# Side-chain edits to a minibinder against Immunity protein 53

The binder covers a surface of Immunity protein 53 from Actinomycetes that spans a helix near the N terminus, several strands and the adjoining loops. Exposed tryptophans lie there among charged and polar side chains. The target sequence may represent one domain of the protein, and the binder has 93 residues.

Target sequence: MDQATARQRWMQQHMTSWLRLAATLRSEGWEAQVTCEAAPVQVEGRLPSGERFYFRARHSDVSLGIGGEDPADIPEWEESESHEEASWLPATDGEAIIRRLALRYAGG

Starting binder: RRYYYYYYRRRFSREAAREAYRFLMSDEEFQDLFAEVPDPEANLKAFIILLEYFQDPNDETFEEVKEMLEDLFRKFGLDPDLLERVLALVKRQ

This is the structural model for those sequences.
């Protein structure tokens, strides 16, 4: 009972936080859609510069793929980082990673 | 014989996640096992680890989830006999 309520509350708060991040990115010119909010976390869309992107956090790995027809399949550019407990990555950590890797793509 | 799994795109289905969630929230055997983990943080993390498995059950995913559960049980000092029971239940599904 208490455990079931705690799981439901966590899922709602976690989903809300990722949806807010996606909305923030969209306000900055991204196309961003949360296609899975946990186990794994998946966000897809386009950078403000127009390239398609695919973000995934799963197990101990977080990656951002950019470019190509489908960056979830074969990206033109991809980088990944180790991250403990990535399958339920907090949106605050996800924001930092997405922005850092997207800047690295733009600077490289 | 080698295990067989279908590799479709690196995308995970939201529908599969919701079905796995409903299964874990309603399955009496898993609920009984979760009840034996009273620490709320450990309980939630165990649930999320199993949620990941049931979205894409296969031998590779099982080994990854097994390692994550072993680490969780070690971190929280949980009973290794309980871990064996959890893993056995996962395999029976």

All structures and binding effects described here are computed, not measured. Every edit is made in the binder, and each trial is compared with the reference, the best design up to that point.

## Trial 1: isoleucine 48 to leucine

The predicted verdict on isoleucine 48 to leucine is beneficial, and this variant becomes the reference. Both side chains, on binder helix 4, lie against target Trp10 and Trp88. With the partners unchanged, the gain may come from shape: leucine branches farther from the backbone and generally suits a helix better.

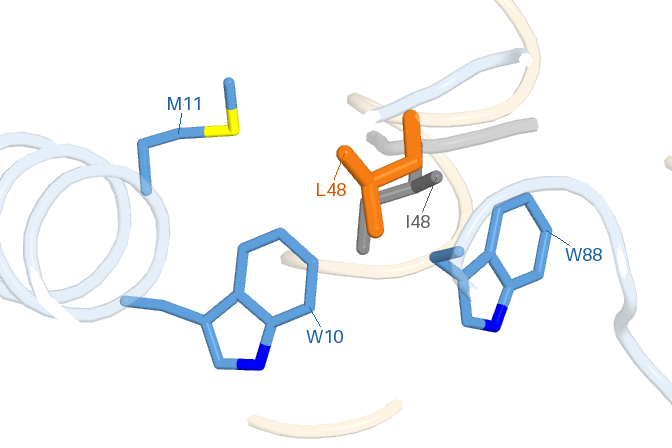
Isoleucine 48 to leucine beside target Trp10, Met11 and Trp88, with the old side chain gray, the new one orange and target residues blue. Only one of the repeated predictions is pictured each time, with dashes for its possible hydrogen bonds; the description keeps to bonds found in a majority of the models.

## Trial 2: arginine 10 to glutamine

When arginine 10 to glutamine is introduced, the modelled complex is about as tight as before, and the reference stands. In binder helix 1, Arg10 makes a backbone hydrogen bond with target Arg56, whereas glutamine only grazes target Gln42, Tyr54 and Arg56. Neither that bond nor the charge seems essential.

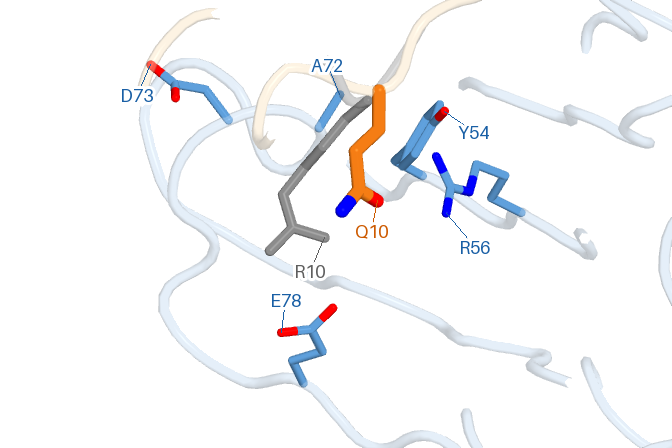
Arginine 10 to glutamine, with target Tyr54 and Arg56.

## Trial 3: arginine 14 to tyrosine, glutamate 52 to methionine, methionine 68 to threonine

Together, these three edits are predicted to be affinity-neutral and are not kept. Tyr14 loses arginine's hydrogen bond to the target Val34 backbone. Met52 rests on target His59 but gives up glutamate's salt bridge to Arg58 and hydrogen bonds to His59 and Ser87. Thr68 loses contact with target His59 and Trp88. New packing of binder Tyr21 on target Met11, and binder Gln55 on target Ala39, may compensate.

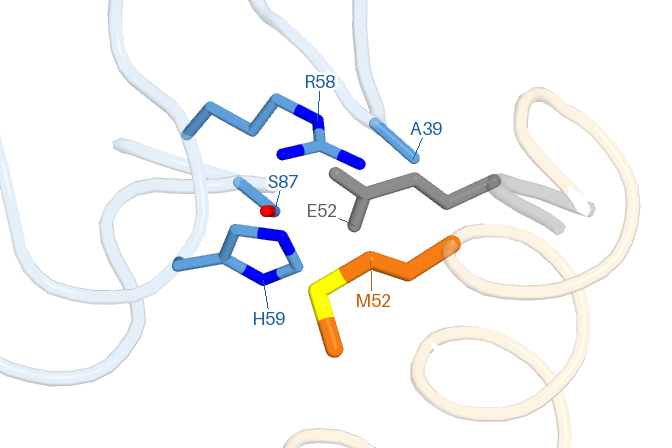
Glutamate 52 to methionine, with target Arg58, His59 and Ser87.

## Trial 4: leucine 51 to glutamine

The leucine 51 to glutamine variant is predicted to bind more weakly than the reference and is set aside. Leucine, on helix 4, covers target Ala39, while glutamine finds no lasting partner. A polar amide probably suits these surroundings poorly, and neighboring binder Glu52 also loses its hydrogen bond to target His59.

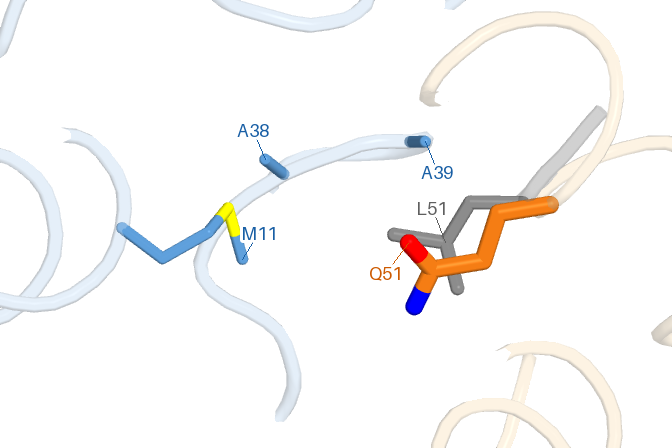
Leucine 51 to glutamine, with target Met11, Ala38 and Ala39.

## Trial 5: phenylalanine 12 to serine, phenylalanine 34 to lysine, leucine 48 to glycine

For this trio, the computed verdict is strongly detrimental, and it is discarded. No reliable binding arrangement emerges. In the reference, the binder's loop residue Phe12 lies on target Pro40 and Arg58, Leu48 meets both target tryptophans, and Phe34 makes only glancing contact. Removing so much nonpolar surface is a plausible cause, although no single edit can be blamed.

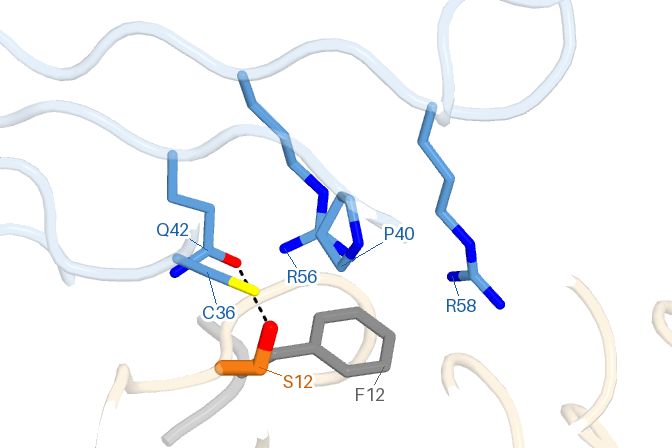
Phenylalanine 12 to serine, with target Pro40, Gln42 and Arg58.

## Trial 6: arginine 10 to histidine

With arginine 10 to histidine, the predicted complex is essentially no tighter or weaker, so the reference remains. The ring settles against target Tyr54 and Pro71, replacing the backbone bond to Arg56. Meanwhile, binder Arg11 loses salt bridges to target Glu44 and Asp70. Helix 1 appears able to trade contacts at little net cost.

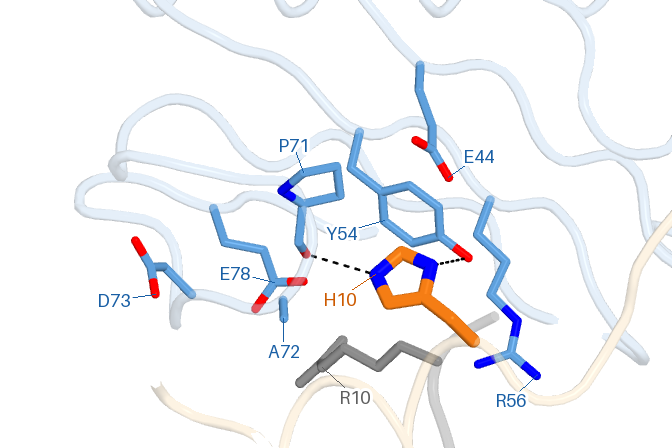
Arginine 10 to histidine, with target Tyr54, Arg56 and Pro71.

## Trial 7: phenylalanine 34 to histidine, phenylalanine 47 to tryptophan, methionine 68 to histidine

This combination is computed to be affinity-reducing and is dropped. His34 remains peripheral, and Trp47 keeps target Arg7 while also reaching Met11. His68 retains target His59 but loses Trp88. Binder Met25 and Leu51 also leave target Ala4 and Ala39, respectively, so the bulkier ring may disturb nearby packing, though its effect is not isolated.

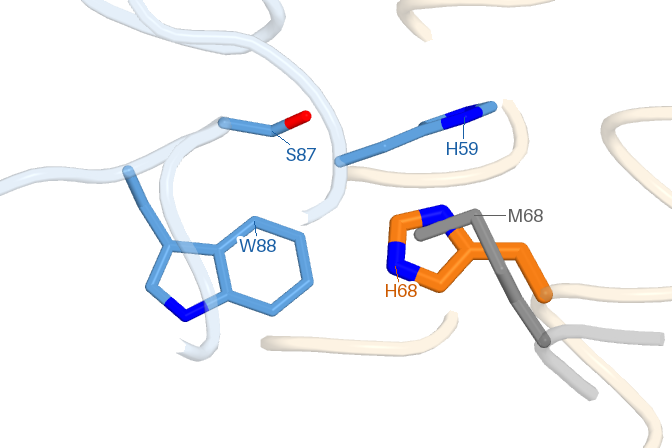
Methionine 68 to histidine, with target His59 and Trp88.

## Trial 8: glutamate 52 to tryptophan

Predicted binding of the glutamate 52 to tryptophan variant is far weaker than that of the reference, which stays. Glutamate reaches from helix 4 to target Ala39, Arg58, His59 and Ser87, but the tryptophan variant cannot be placed with confidence. Because methionine is tolerated in trial 3, a bulky, rigid ring is a likelier cause than lost charge alone.

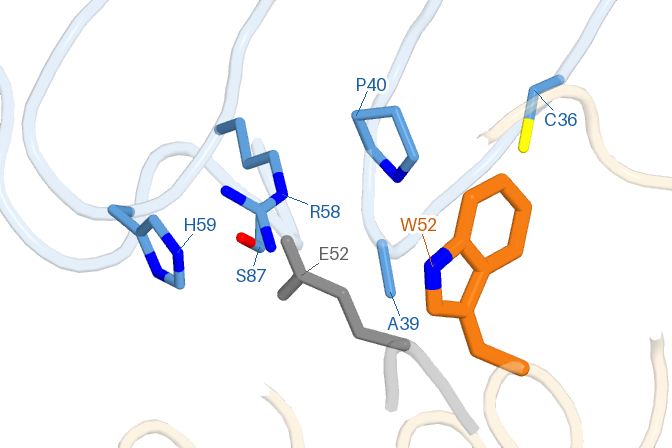
Glutamate 52 to tryptophan, with target Ala39, Arg58, His59 and Ser87.

## Trial 9: alanine 17 to leucine

The modelled verdict on alanine 17 to leucine is beneficial, making this the new reference. Alanine, on helix 2, has no persistent target contact, whereas leucine reaches target Glu37. It probably fills unused space along the nonpolar stem of that glutamate. Other contacts shift too: binder Tyr5 gains target Ile74 and Pro75, while binder Leu51 loses target Ala39.

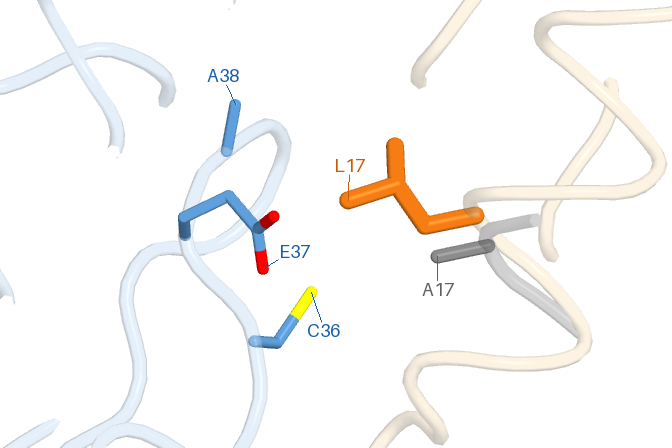
Alanine 17 to leucine, with target Cys36, Glu37 and Ala38.

## Trial 10: phenylalanine 12 to tryptophan

Introducing phenylalanine 12 to tryptophan leaves the modelled complex about as tight, and the edit is not retained. Tryptophan preserves packing with target Pro40 and Arg58 and the backbone bond to Gln42, and extends over Cys36, Gln42 and Arg56. The site accommodates a larger ring, but binder Tyr5 and Tyr8 lose contacts, possibly cancelling any gain.

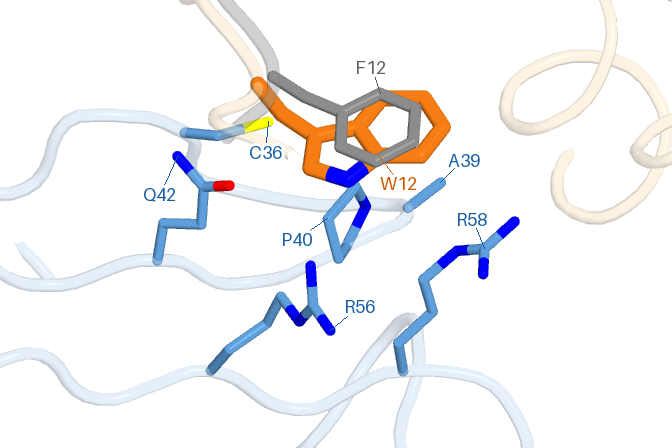
Phenylalanine 12 to tryptophan, with target Cys36, Pro40, Gln42, Arg56 and Arg58.

## Trial 11: arginine 9 to glutamine

Arginine 9 to glutamine is annotated as affinity-neutral in the prediction, leaving the reference unchanged. Arg9, on helix 1, forms salt bridges with target Asp61 and Glu78 and hydrogen bonds with Tyr54, Ser63 and Ser80. Glutamine keeps none. Relief of repulsion from target Arg56, along with wider packing by binder Phe12, may offset the loss.

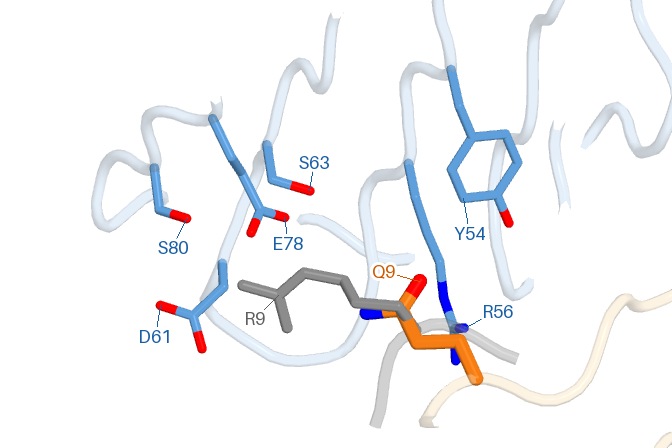
Arginine 9 to glutamine, with target Arg56, Asp61 and Glu78.

## Trial 12: phenylalanine 47 to alanine, glutamate 64 to proline, methionine 68 to phenylalanine

This triple variant is expected to bind far more weakly than the reference and is rejected. It yields no dependable model of the complex. The original residues contact target Arg7 (through Phe47), Arg58 and His59 (through Glu64), and His59 and Trp88 (through Met68). Alanine removes an aromatic face and proline may distort helix 5, but their effects cannot be separated.

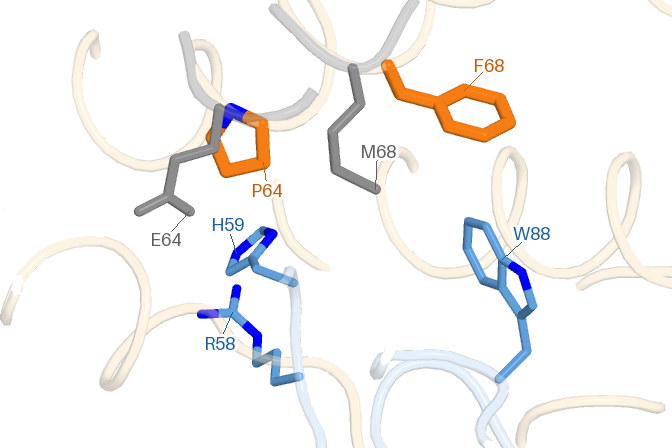
Methionine 68 to phenylalanine and glutamate 64 to proline, laid onto the earlier design's pose, with target Arg58, His59 and Trp88.

## Trial 13: valine 37 to glutamine, leucine 48 to asparagine, glutamate 52 to glutamine

The predicted verdict on these three edits is strongly detrimental, and none is kept. Gln37, in a loop, preserves the backbone bond to target Gln3. Asn48 still meets target Trp10 and Trp88, but sets a polar amide against their rings. Gln52 keeps a hydrogen bond to target Ser87 while losing the Arg58 salt bridge. That bridge also disappears harmlessly in trial 3, which points tentatively to position 48.

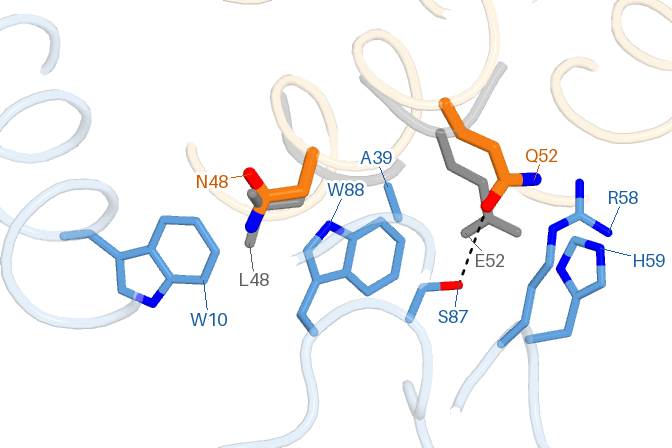
Glutamate 52 to glutamine and leucine 48 to asparagine, with target Trp10, Arg58, Ser87 and Trp88.

## Trial 14: arginine 11 to tyrosine, phenylalanine 12 to methionine, lysine 45 to glutamate

When these edits are introduced together, the computed complex is much weaker, and the reference holds. Tyr11 lies on target Gln42 and Tyr54 but forfeits the Glu44 salt bridge, and Met12 keeps target Pro40 while losing Arg58. On helix 4, Glu45 turns a salt bridge with target Glu85 into a close pairing of negative charges. Any of these may contribute.

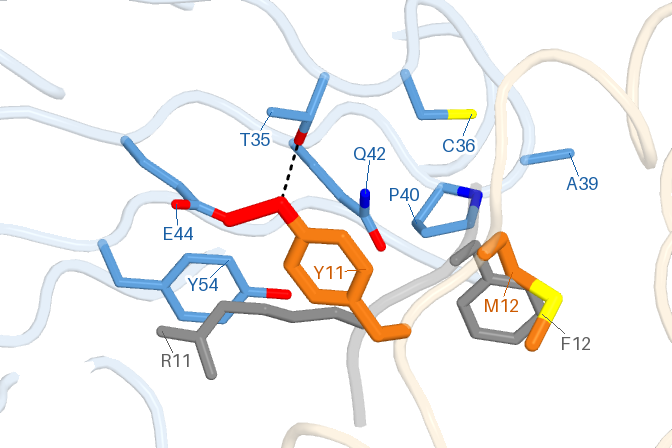
Arginine 11 to tyrosine and phenylalanine 12 to methionine, with target Pro40, Glu44 and Tyr54.

## Trial 15: arginine 10 to glutamine, arginine 11 to isoleucine, isoleucine 49 to alanine

This set is predicted to be strongly affinity-reducing and is not adopted. The variant has no well-defined position on the target. Gln10 alone is tolerated in trial 2, so suspicion falls on the other edits. Isoleucine cannot reproduce Arg11's salt bridge to target Glu44, and alanine removes most of the side chain that Ile49 presents to target Trp88.

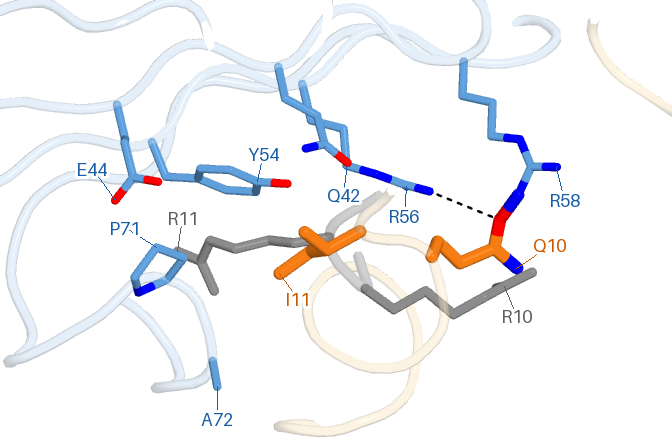
Arginine 11 to isoleucine and arginine 10 to glutamine, with target Glu44, Tyr54 and Arg56.

## Trial 16: phenylalanine 12 to proline, leucine 17 to lysine, glutamine 55 to methionine

Modelled binding of this variant falls far below that of the reference, which is retained. Pro12 loses packing with target Pro40 and Arg58 and, lacking an amide hydrogen, the backbone bond to Gln42. Met55 exchanges hydrogen bonds to the target Ala38 and Ala39 backbone for packing on Ala39. Lys17 gains a salt bridge with target Glu37, which evidently does not rescue the combination.

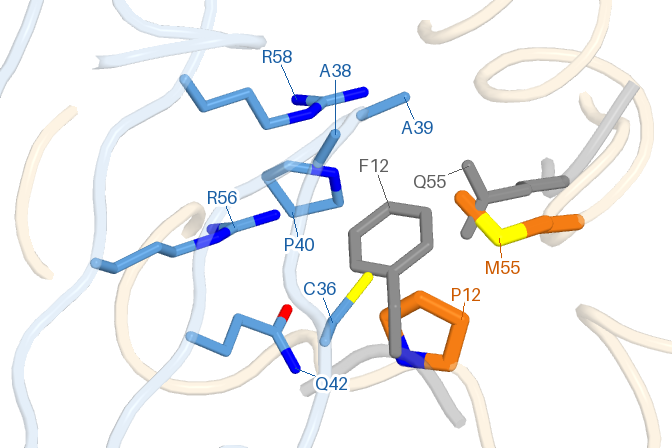
Glutamine 55 to methionine and phenylalanine 12 to proline, with target Ala38, Ala39, Pro40 and Gln42.

## Trial 17: alanine 35 to lysine

The computed verdict on alanine 35 to lysine is inconsequential, so alanine stays. Either side chain, on helix 3, only brushes target Gln3. The added charge finds no partner and probably faces solvent.

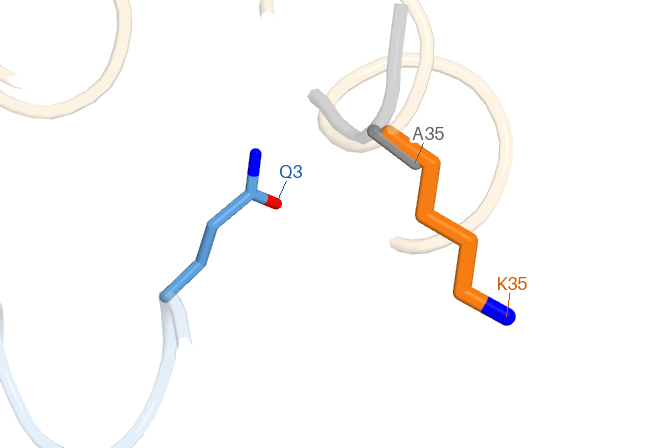
Alanine 35 to lysine, with target Gln3.

## Trial 18: serine 13 to threonine, arginine 14 to histidine, arginine 18 to methionine

With these three edits, the predicted complex is tighter, and all pass into the new reference. His14 replaces arginine's salt bridge to target Glu37 with packing and a hydrogen bond, and its backbone pairs with that of target Thr35. Thr13 lightly touches target Thr35 and Cys36, Met18 grazes target Met15, and binder Leu17 now reaches target Ala38. A closer fit of helix 2 may explain the gain, though the credit is shared.

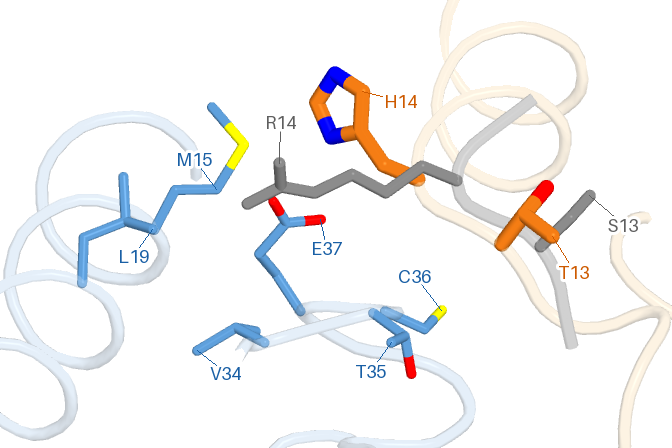
Arginine 14 to histidine and serine 13 to threonine, with target Thr35, Cys36 and Glu37.

## Trial 19: glutamine 55 to alanine

The predicted annotation for glutamine 55 to alanine is affinity-neutral, and glutamine stays. Alanine gives up a hydrogen bond to the target Ala39 backbone and most of the packing there. This helix 4 contact seems to add little.

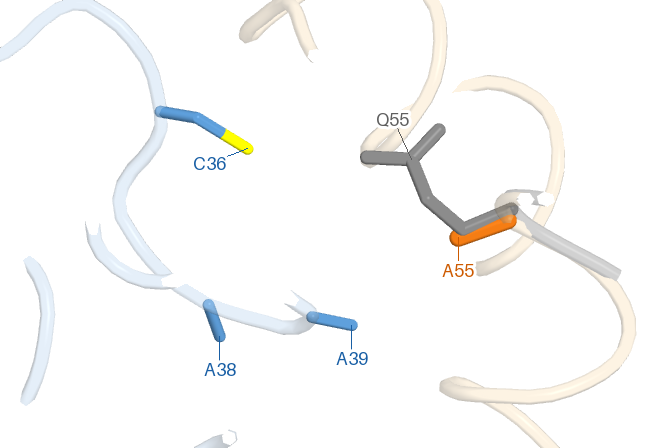
Glutamine 55 to alanine, with target Ala38 and Ala39.

## The resulting design

The best design overall comes from trial 18. It carries isoleucine 48 to leucine, alanine 17 to leucine, serine 13 to threonine, arginine 14 to histidine and arginine 18 to methionine. Its interface is modelled with confidence, and its predicted binding far exceeds that of the starting binder.

Final binder: RRYYYYYYRRRFTHEALMEAYRFLMSDEEFQDLFAEVPDPEANLKAFLILLEYFQDPNDETFEEVKEMLEDLFRKFGLDPDLLERVLALVKRQ

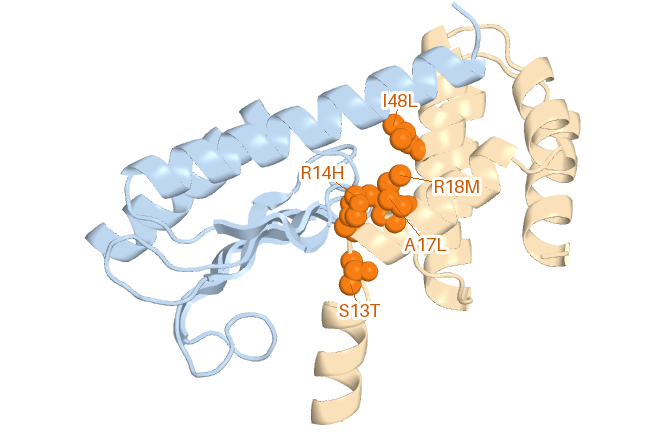
The final complex, with the target pale blue, the binder pale orange and side chains that differ from the start as orange spheres.

## What the predictions favor on this target

The predictions favor nonpolar side chains against target Trp10 and Trp88: leucine at binder position 48, with Leu44 and Ile49 alongside. They also favor an aromatic ring at binder position 12, over target Pro40 and Arg58, and leucine at 17 along target Cys36 to Ala38, accompanied by Thr13, His14 and Met18. Binder position 51 prefers leucine to glutamine, even though its target contact does not persist.

Around these, the final model places binder Phe47, Gln31 and Asn43 against target Arg7, Lys45 opposite target Glu85, and Glu52 beside target His59 and Ser87. Binder positions 9, 10, 35 and 55 tolerate the single edits tried, so polar contacts there appear dispensable.

The clearest changes to avoid are tryptophan at binder position 52 and glutamine at 51. On evidence from combined edits only, the predictions also disfavor small or polar residues at 48, non-aromatic residues at 12, alanine at 47 or 49, tyrosine or isoleucine at 11, proline in helix 5 and a negative charge facing target Glu85.